# Reading a minibinder interface, one mutation at a time

The target is a putative pterin-4-alpha-carbinolamine dehydratase from Colwellia psychrerythraea: MTVQSNNKLASQVCEACHVDAPKVSDEELKELIGLIPDWVPQVRDNVMMLEREYKFKNYKLAWAFANKVSELAESEFHHPSILLEWGKVTVTWWTHSIGGLHKNDFICAAKTDQLGD

The starting design is a 92-residue minibinder: SKEELEEILKAVEEALKNFKEEDYIPLRIEDPKEGGIIEVPYMADQNFSNPAFSLLVEAMKEAYRILKKKGIEVTPKNFVKTLKEVVEKKLQ

This is the structural model for those sequences.
Amino acid sequence: MTVQSNNKLASQVCEACHVDAPKVSDEELKELIGLIPDWVPQVRDNVMMLEREYKFKNYKLAWAFANKVSELAESEFHHPSILLEWGKVTVTWWTHSIGGLHKNDFICAAKTDQLGD
Amino acid sequence: SKEELEEILKAVEEALKNFKEEDYIPLRIEDPKEGGIIEVPYMADQNFSNPAFSLLVEAMKEAYRILKKKGIEVTPKNFVKTLKEVVEKKLQ
């Protein structure tokens, strides 16, 4: 289910986002979050973000995953917060220039899911 | 500002008028006063400006705290009703 649900989003390419671009609407949020059900919308510092924790057997595996996420971020020119801990990586996507969620954040979340498969 | 609070109140009133429980998703909010993260029912088909959204987030935290102090279950309907009261107080 997760892999099948994510293919449509994960195949898309992030687009340029103007500082004036509208955040995804709440109806869009409901639809898009259904495509990435392991990601949680969360407000931090009054900014809505998408967050997922990935668990690993040890630090070395978590570190390897964090590097893959960093490589994804560079290739998409869109960058998340990555928190690396022993056995855990927390990835948080949002669009800094608009202070909230853009469709790019959902695309990158779906691509991140494919890294953890 | 008062304009942003009026925008929020209008959206909340519309949400109650056309209330559908299935339109709400869980939203996590960091709230240190509640010991970390709270979870609230969130709905809107509105595009709030960043300042209006900031005011909305503060009002949602207040609504959650009110329901928790009263021992009332946080359902979408009672949360939005309480949210309306919080916003109305801020406009007074």

The site centres on a target strand running from Val40 to Arg44, flanked by Asn46, Met48 and the stretch from Lys23 to Lys30. The binder's first strand pairs with it through the backbones of Arg28 and Glu30, while the binder's second helix rests against target Val43, Asn46 and Met48.

Every structure and binding outcome here comes from computation, not measurement. Each step makes one binder mutation in the running best, beginning with the starting design.

## 1. p.Leu27Pro

If p.Leu27Pro were the only difference from the starting design, would predicted binding stay the same? No, it would fall sharply. Binder Leu27, in the first strand, lies against target Pro41, Gln42, Val43 and Met48. With proline, no reliable bound arrangement emerges. Proline lacks an amide hydrogen and restricts the backbone, so it probably distorts the pairing strand.

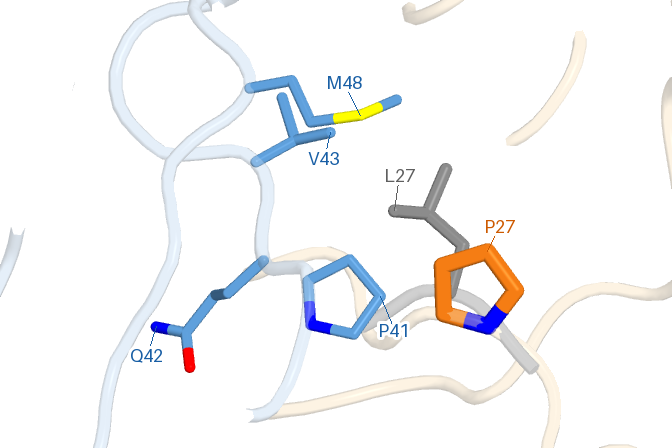
Binder p.Leu27Pro is overlaid on the earlier pose beside target Pro41, Gln42, Val43 and Met48, with the old side chain gray, the new one orange and target residues blue. Dashes in these pictures mark polar contacts in a single prediction; a bond that most other predictions lack is treated as absent in the text.

## 2. p.Asp45His

Is the p.Asp45His variant predicted to be a stronger binder than the running best, or a weaker one? A stronger one, and it becomes the running best. Binder Asp45, in a loop, only grazes target Asp26. Histidine packs against that residue and hydrogen-bonds to it through the backbone, while binder Gln46 gains contact with target Ser25. Removing a negative charge beside an acidic residue plausibly lets the loop settle closer.

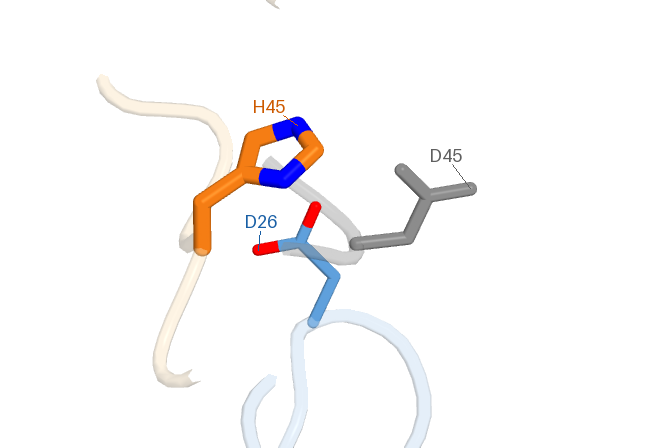
Binder p.Asp45His is shown by target Asp26, with the old binder overlaid on the new pose.

## 3. p.Leu27Phe

Does p.Leu27Phe weaken or strengthen the modelled association? It weakens it greatly. The ring still meets target Pro41, Val43 and Met48 but misses Gln42. Despite new contacts in the binder's loop region, binder Glu30 loses its backbone bond to target Val43 and its packing on Arg44. The extra bulk may pry the strands apart.

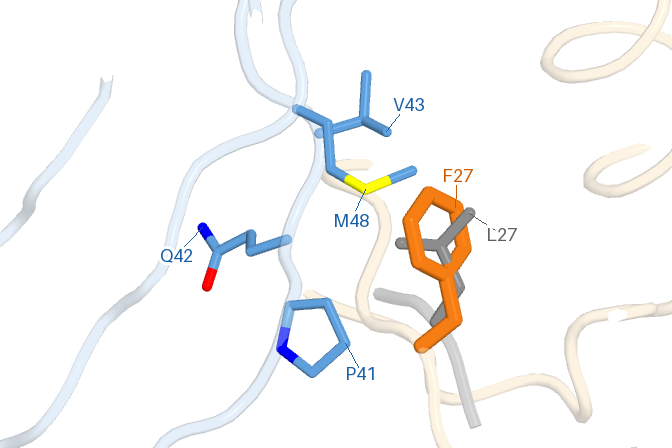
Binder p.Leu27Phe is shown with target Pro41, Gln42, Val43 and Met48.

## 4. p.Phe48Tyr

Can we expect p.Phe48Tyr to improve or worsen binding? Neither; it looks neutral, so phenylalanine stays. This binder loop position gives up a backbone hydrogen bond to target Lys23 and only brushes Asp26. Binder Tyr42 gains a hydrogen bond to that aspartate, perhaps offsetting the loss.

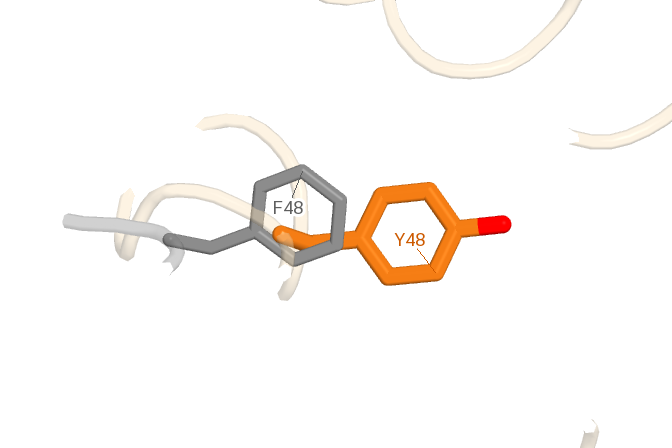
Binder p.Phe48Tyr is shown with no target residue near enough to draw.

## 5. p.Asn47Tyr

What does p.Asn47Tyr do to the predicted strength of the complex? It weakens it. Binder Asn47, also in the loop, scarcely reaches target Ser25, whereas tyrosine makes a backbone hydrogen bond to target Asp26. However, binder Asn50 loses its bonds to target Lys23 and Ile98. Accommodating the ring seems to cost more nearby than it gains locally.

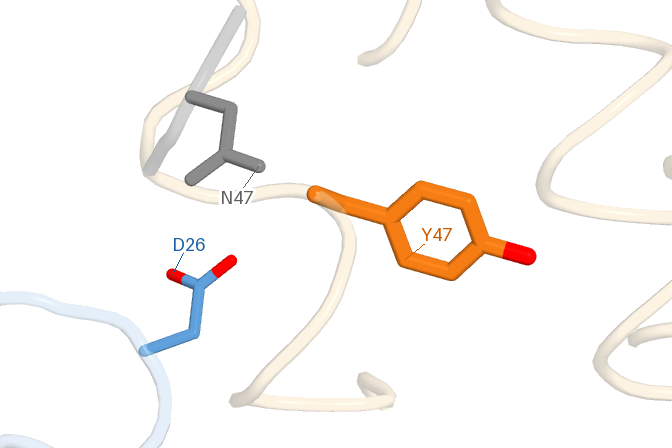
Binder p.Asn47Tyr is shown by target Asp26, with the old binder overlaid on the new pose.

## 6. p.Ala44Leu

With p.Ala44Leu as the only change, would predicted binding stay the same? No, it would rise substantially, and this variant becomes the running best. In the binder's loop, alanine touches target Asp26 and Leu29; leucine reaches Asp26 and Lys30. Binder Tyr42 and His45 gain hydrogen bonds to target Asp26 and Glu27, respectively, though binder Asp23 loses its salt bridge to Lys30. The larger nonpolar side chain probably seats the loop better against the target helix.

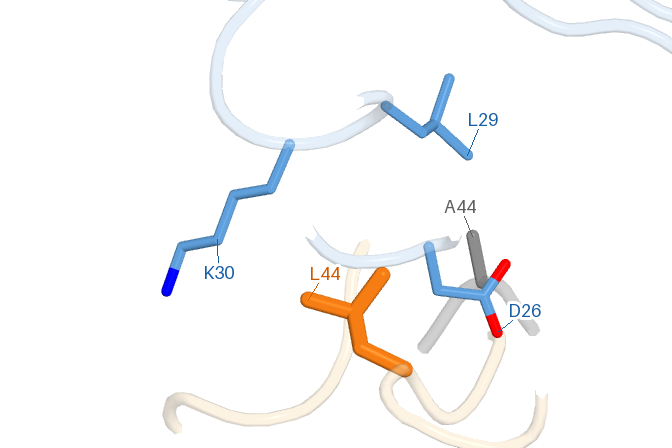
Binder p.Ala44Leu is shown with target Asp26, Leu29 and Lys30.

## 7. p.Leu27Phe

On this new background, should we expect p.Leu27Phe to give a stronger binder or a weaker one? A much weaker one again. Both side chains touch target Pro41, Val43 and Met48, while binder Val57 loses contact with target Asn46. That modest difference hardly explains so large a drop, though poor fit of the rigid ring remains plausible.

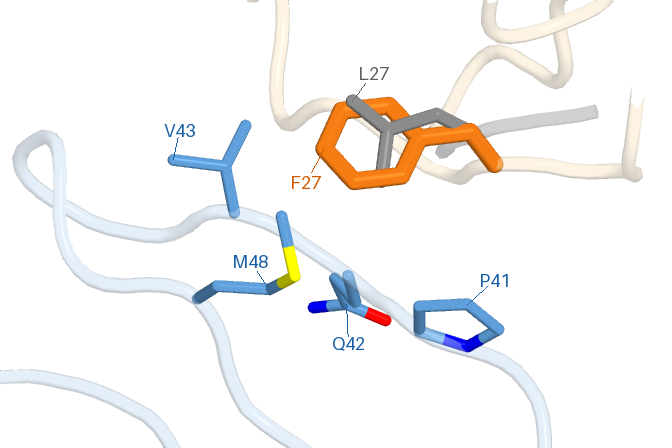
Binder p.Leu27Phe is shown with target Pro41, Gln42, Val43 and Met48.

## 8. p.Leu27Met

Does p.Leu27Met loosen or tighten the predicted association? It loosens it. Methionine keeps leucine's target partners, Pro41, Val43 and Met48, but binder Asn47 loses its hold on target Asp26. A flexible, unbranched chain may adapt better than a ring while still filling the space less well than leucine.

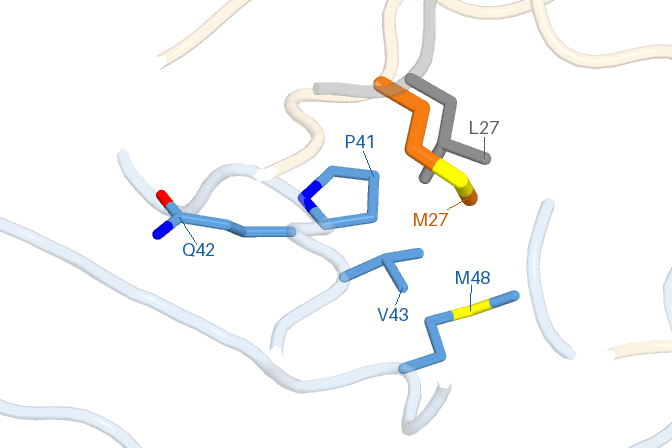
Binder p.Leu27Met is shown with target Pro41, Gln42, Val43 and Met48.

## 9. p.Phe53Glu

Does p.Phe53Glu improve or worsen modelled binding? Neither, and phenylalanine is retained. From the binder's second helix, Phe53 rests on target Val43, Asn46 and Met48; glutamate merely skims the last two. Other contacts shuffle, with binder Met43 reaching target Asp26 as Leu44 leaves it. The ring appears dispensable here, although the contacts do not clearly show why.

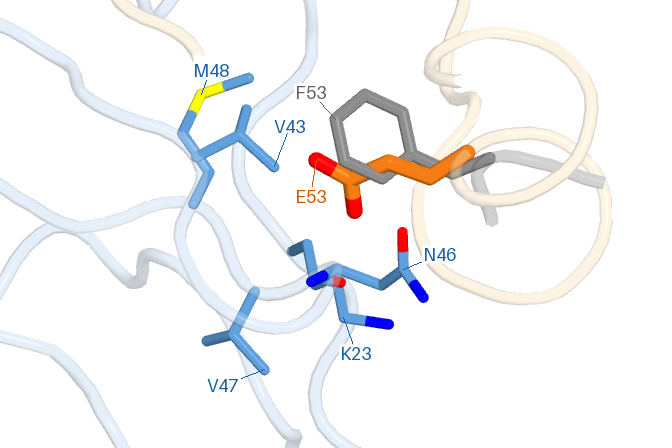
Binder p.Phe53Glu is shown with target Lys23, Val43, Asn46, Val47 and Met48.

## 10. p.Phe53Lys

How does p.Phe53Lys affect the computed strength of the complex? It weakens it severely. Lysine finds no lasting target partner. Binder Leu27 and Tyr42 also lose target Met48, and binder Ile29 loses target Val43. Since glutamate is tolerated, losing the ring cannot be the whole explanation; a positive charge near target Lys23 may be the problem.

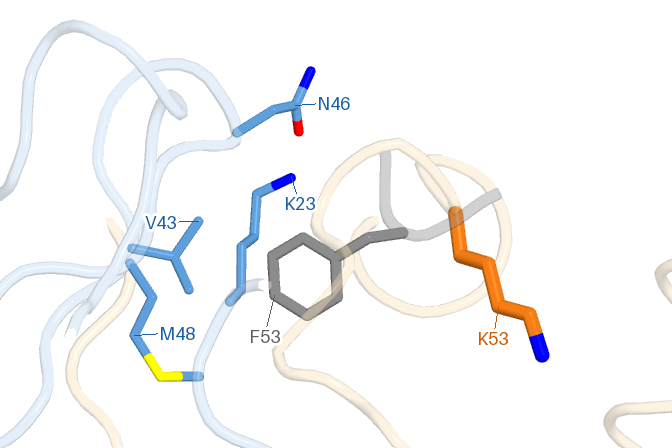
Binder p.Phe53Lys is shown with target Lys23, Val43, Asn46 and Met48.

## 11. p.Tyr42Ser

If p.Tyr42Ser were the sole difference, would predicted binding hold steady? No, it would decrease. Tyr42, in the binder's second strand, hydrogen-bonds to target Asp26 and packs against Asp26 and Met48. Serine keeps none of this, and binder Leu44 shifts toward target Leu29, Pro41 and Met48. Serine offers a hydroxyl, but apparently without the necessary reach.

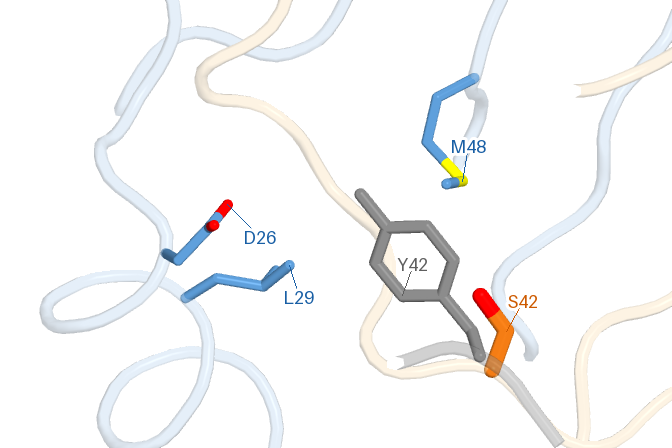
Binder p.Tyr42Ser is shown with target Asp26, Leu29 and Met48.

## 12. p.Tyr42Lys

Which better describes the p.Tyr42Lys variant in the predictions, a stronger binder or a weaker one? A far weaker one. Lysine replaces tyrosine's hydrogen bond to target Asp26 with a salt bridge and still touches Met48. Yet binder Asn47 loses its bonds to target Asp26 and Glu27. Complementary charge seems a poor substitute for a ring that may help organize the adjoining loop.

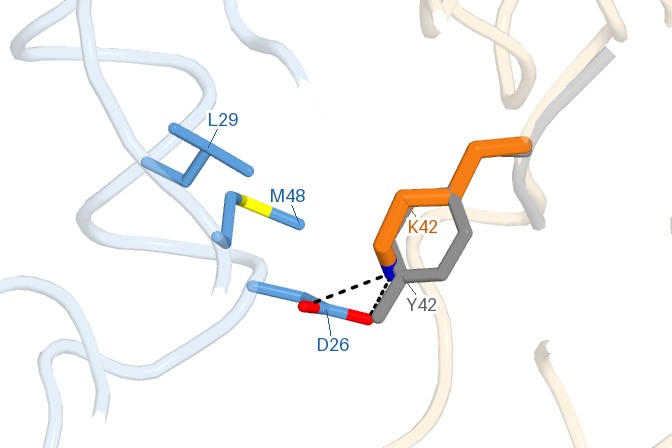
Binder p.Tyr42Lys is shown with target Asp26, Leu29 and Met48.

## 13. p.Val80Leu

Is p.Val80Leu expected to weaken or strengthen the association? It strengthens it, giving a new running best. Neither side chain, in the binder's third helix, makes lasting target contact. Elsewhere, binder Asp23 and Ile25 gain contacts with target Lys30, and binder Met43 with Asp26. Binder Leu44 stops packing on those residues, and Tyr42 leaves target Met48. The effect is presumably indirect, perhaps through the binder's internal packing.

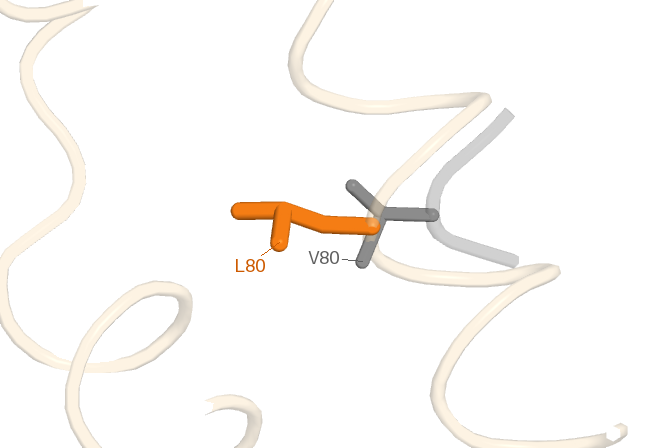
Binder p.Val80Leu is shown with no target residue near enough to draw.

## 14. p.Leu27Tyr

Would you expect p.Leu27Tyr to improve or worsen binding? It is predicted to worsen it markedly. Tyrosine keeps target Pro41 and Met48 but loses Val43. Binder Glu22 and Asp23 lose their backbone bonds to target Lys30, and binder Ile25 loses target Leu29. An oversized ring may displace this whole stretch of binder.

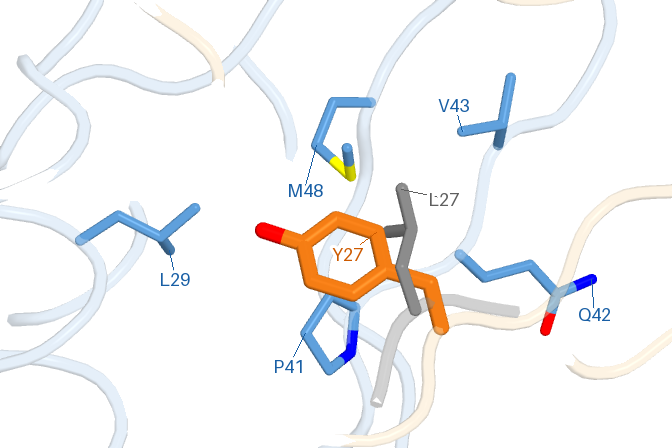
Binder p.Leu27Tyr is shown with target Leu29, Pro41, Gln42, Val43 and Met48.

## 15. p.Leu27Trp

What does p.Leu27Trp do to the modelled complex? It weakens it greatly. Tryptophan keeps target Val43 and Met48 but loses Pro41. Binder Glu22, Asp23 and Ile25 suffer the same losses as with tyrosine, although binder Leu44 gains target Leu29. Again, the space seems ill-suited to an aromatic ring.

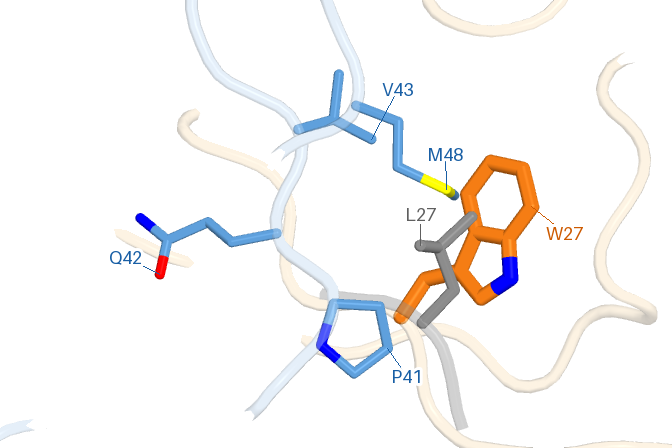
Binder p.Leu27Trp is shown with target Pro41, Gln42, Val43 and Met48.

## 16. p.Asn50His

If only p.Asn50His were introduced, would predicted binding be unchanged? No, it would drop steeply. Asn50, in the binder's second helix, hydrogen-bonds to target Lys23 and the backbone of Ile98. Histidine makes neither bond and just grazes target Asn46, while binder Phe48 also loses its backbone bond to Lys23. The compact amide probably provides a geometry that the ring cannot match.

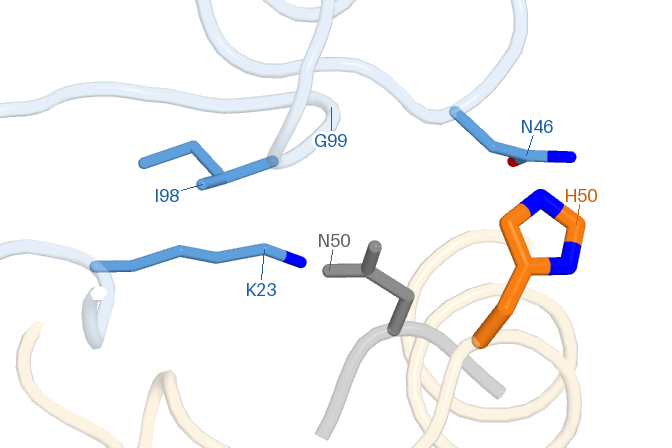
Binder p.Asn50His is shown with target Lys23, Asn46, Ile98 and Gly99.

## 17. p.Asp23Tyr

Is the p.Asp23Tyr variant computed to bind more strongly or more weakly? Neither; it is about equivalent, and aspartate stays. This binder loop position loses its salt bridge to target Lys30 but keeps its backbone hydrogen bond to that residue. The charge pair therefore seems to contribute little.

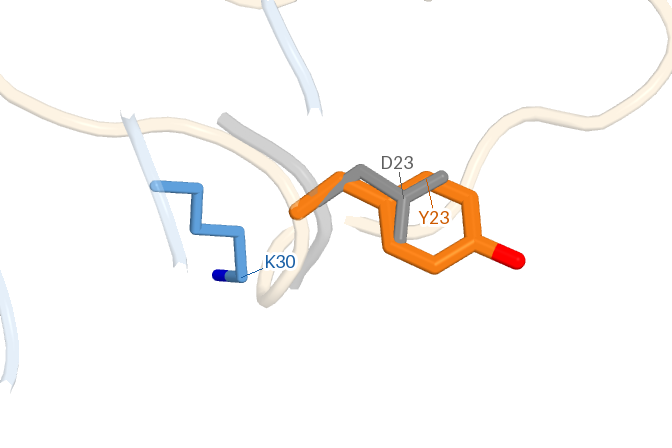
Binder p.Asp23Tyr is shown with target Lys30.

## 18. p.Tyr42Val

Does p.Tyr42Val weaken or strengthen the predicted association? It weakens it considerably. Binder Tyr42 packs against target Asp26 and hydrogen-bonds to it, whereas valine hardly reaches it. New packing between binder His45 and target Glu27 does not compensate. Together with serine and lysine, this suggests that tyrosine's combination of ring, reach and hydroxyl matters.

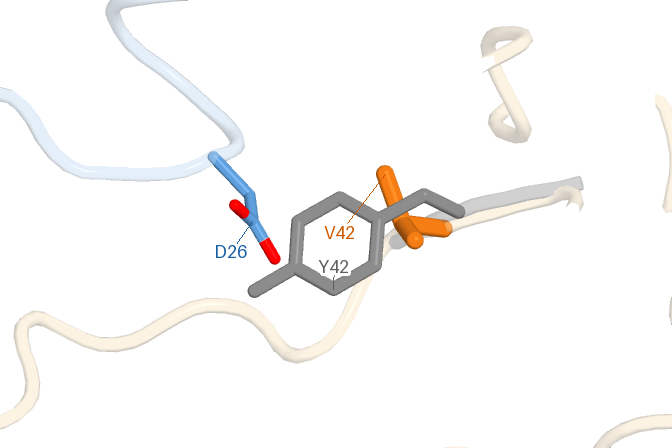
Binder p.Tyr42Val is shown with target Asp26.

## What this target wants from a binder

The overall best design carries p.Ala44Leu, p.Asp45His and p.Val80Leu. It has a confidently modelled interface and is predicted to bind far better than the starting design.

Its sequence is: SKEELEEILKAVEEALKNFKEEDYIPLRIEDPKEGGIIEVPYMLHQNFSNPAFSLLVEAMKEAYRILKKKGIEVTPKNFLKTLKEVVEKKLQ

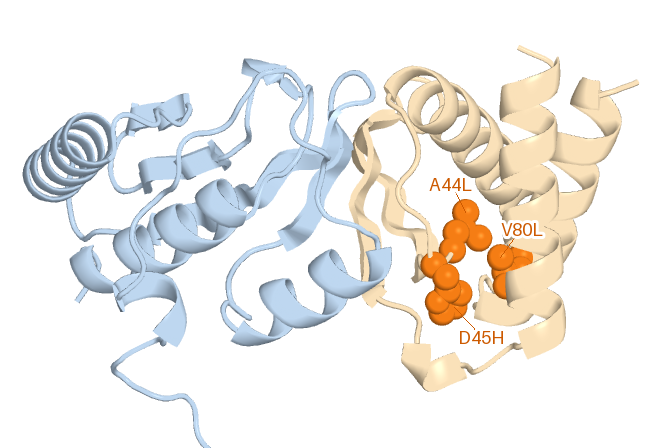
The final complex is shown with the target pale blue, the binder pale orange and the side chains that differ from the start as orange spheres.

The predictions favor a binder strand paired with target Pro41 and Val43 through the backbones of binder Arg28 and Glu30. Beside that pairing, binder position 27 needs a medium-sized, branched, nonpolar side chain: leucine outperforms methionine, and proline and aromatic rings fare far worse.

Around target Asp26, the predictions favor binder Tyr42 over serine, valine or lysine, followed by a loop with leucine at 44 and histidine instead of aspartate at 45. That loop binds largely through its backbone, so its shape probably matters most, and tyrosine at 47 is best avoided. Binder Asn50 is worth keeping as the link to target Lys23 and Ile98.

There is more freedom at binder positions 23 and 48, which accept tyrosine, and at 53, which accepts glutamate but not lysine. Away from the interface, the predictions favor leucine over valine at binder position 80.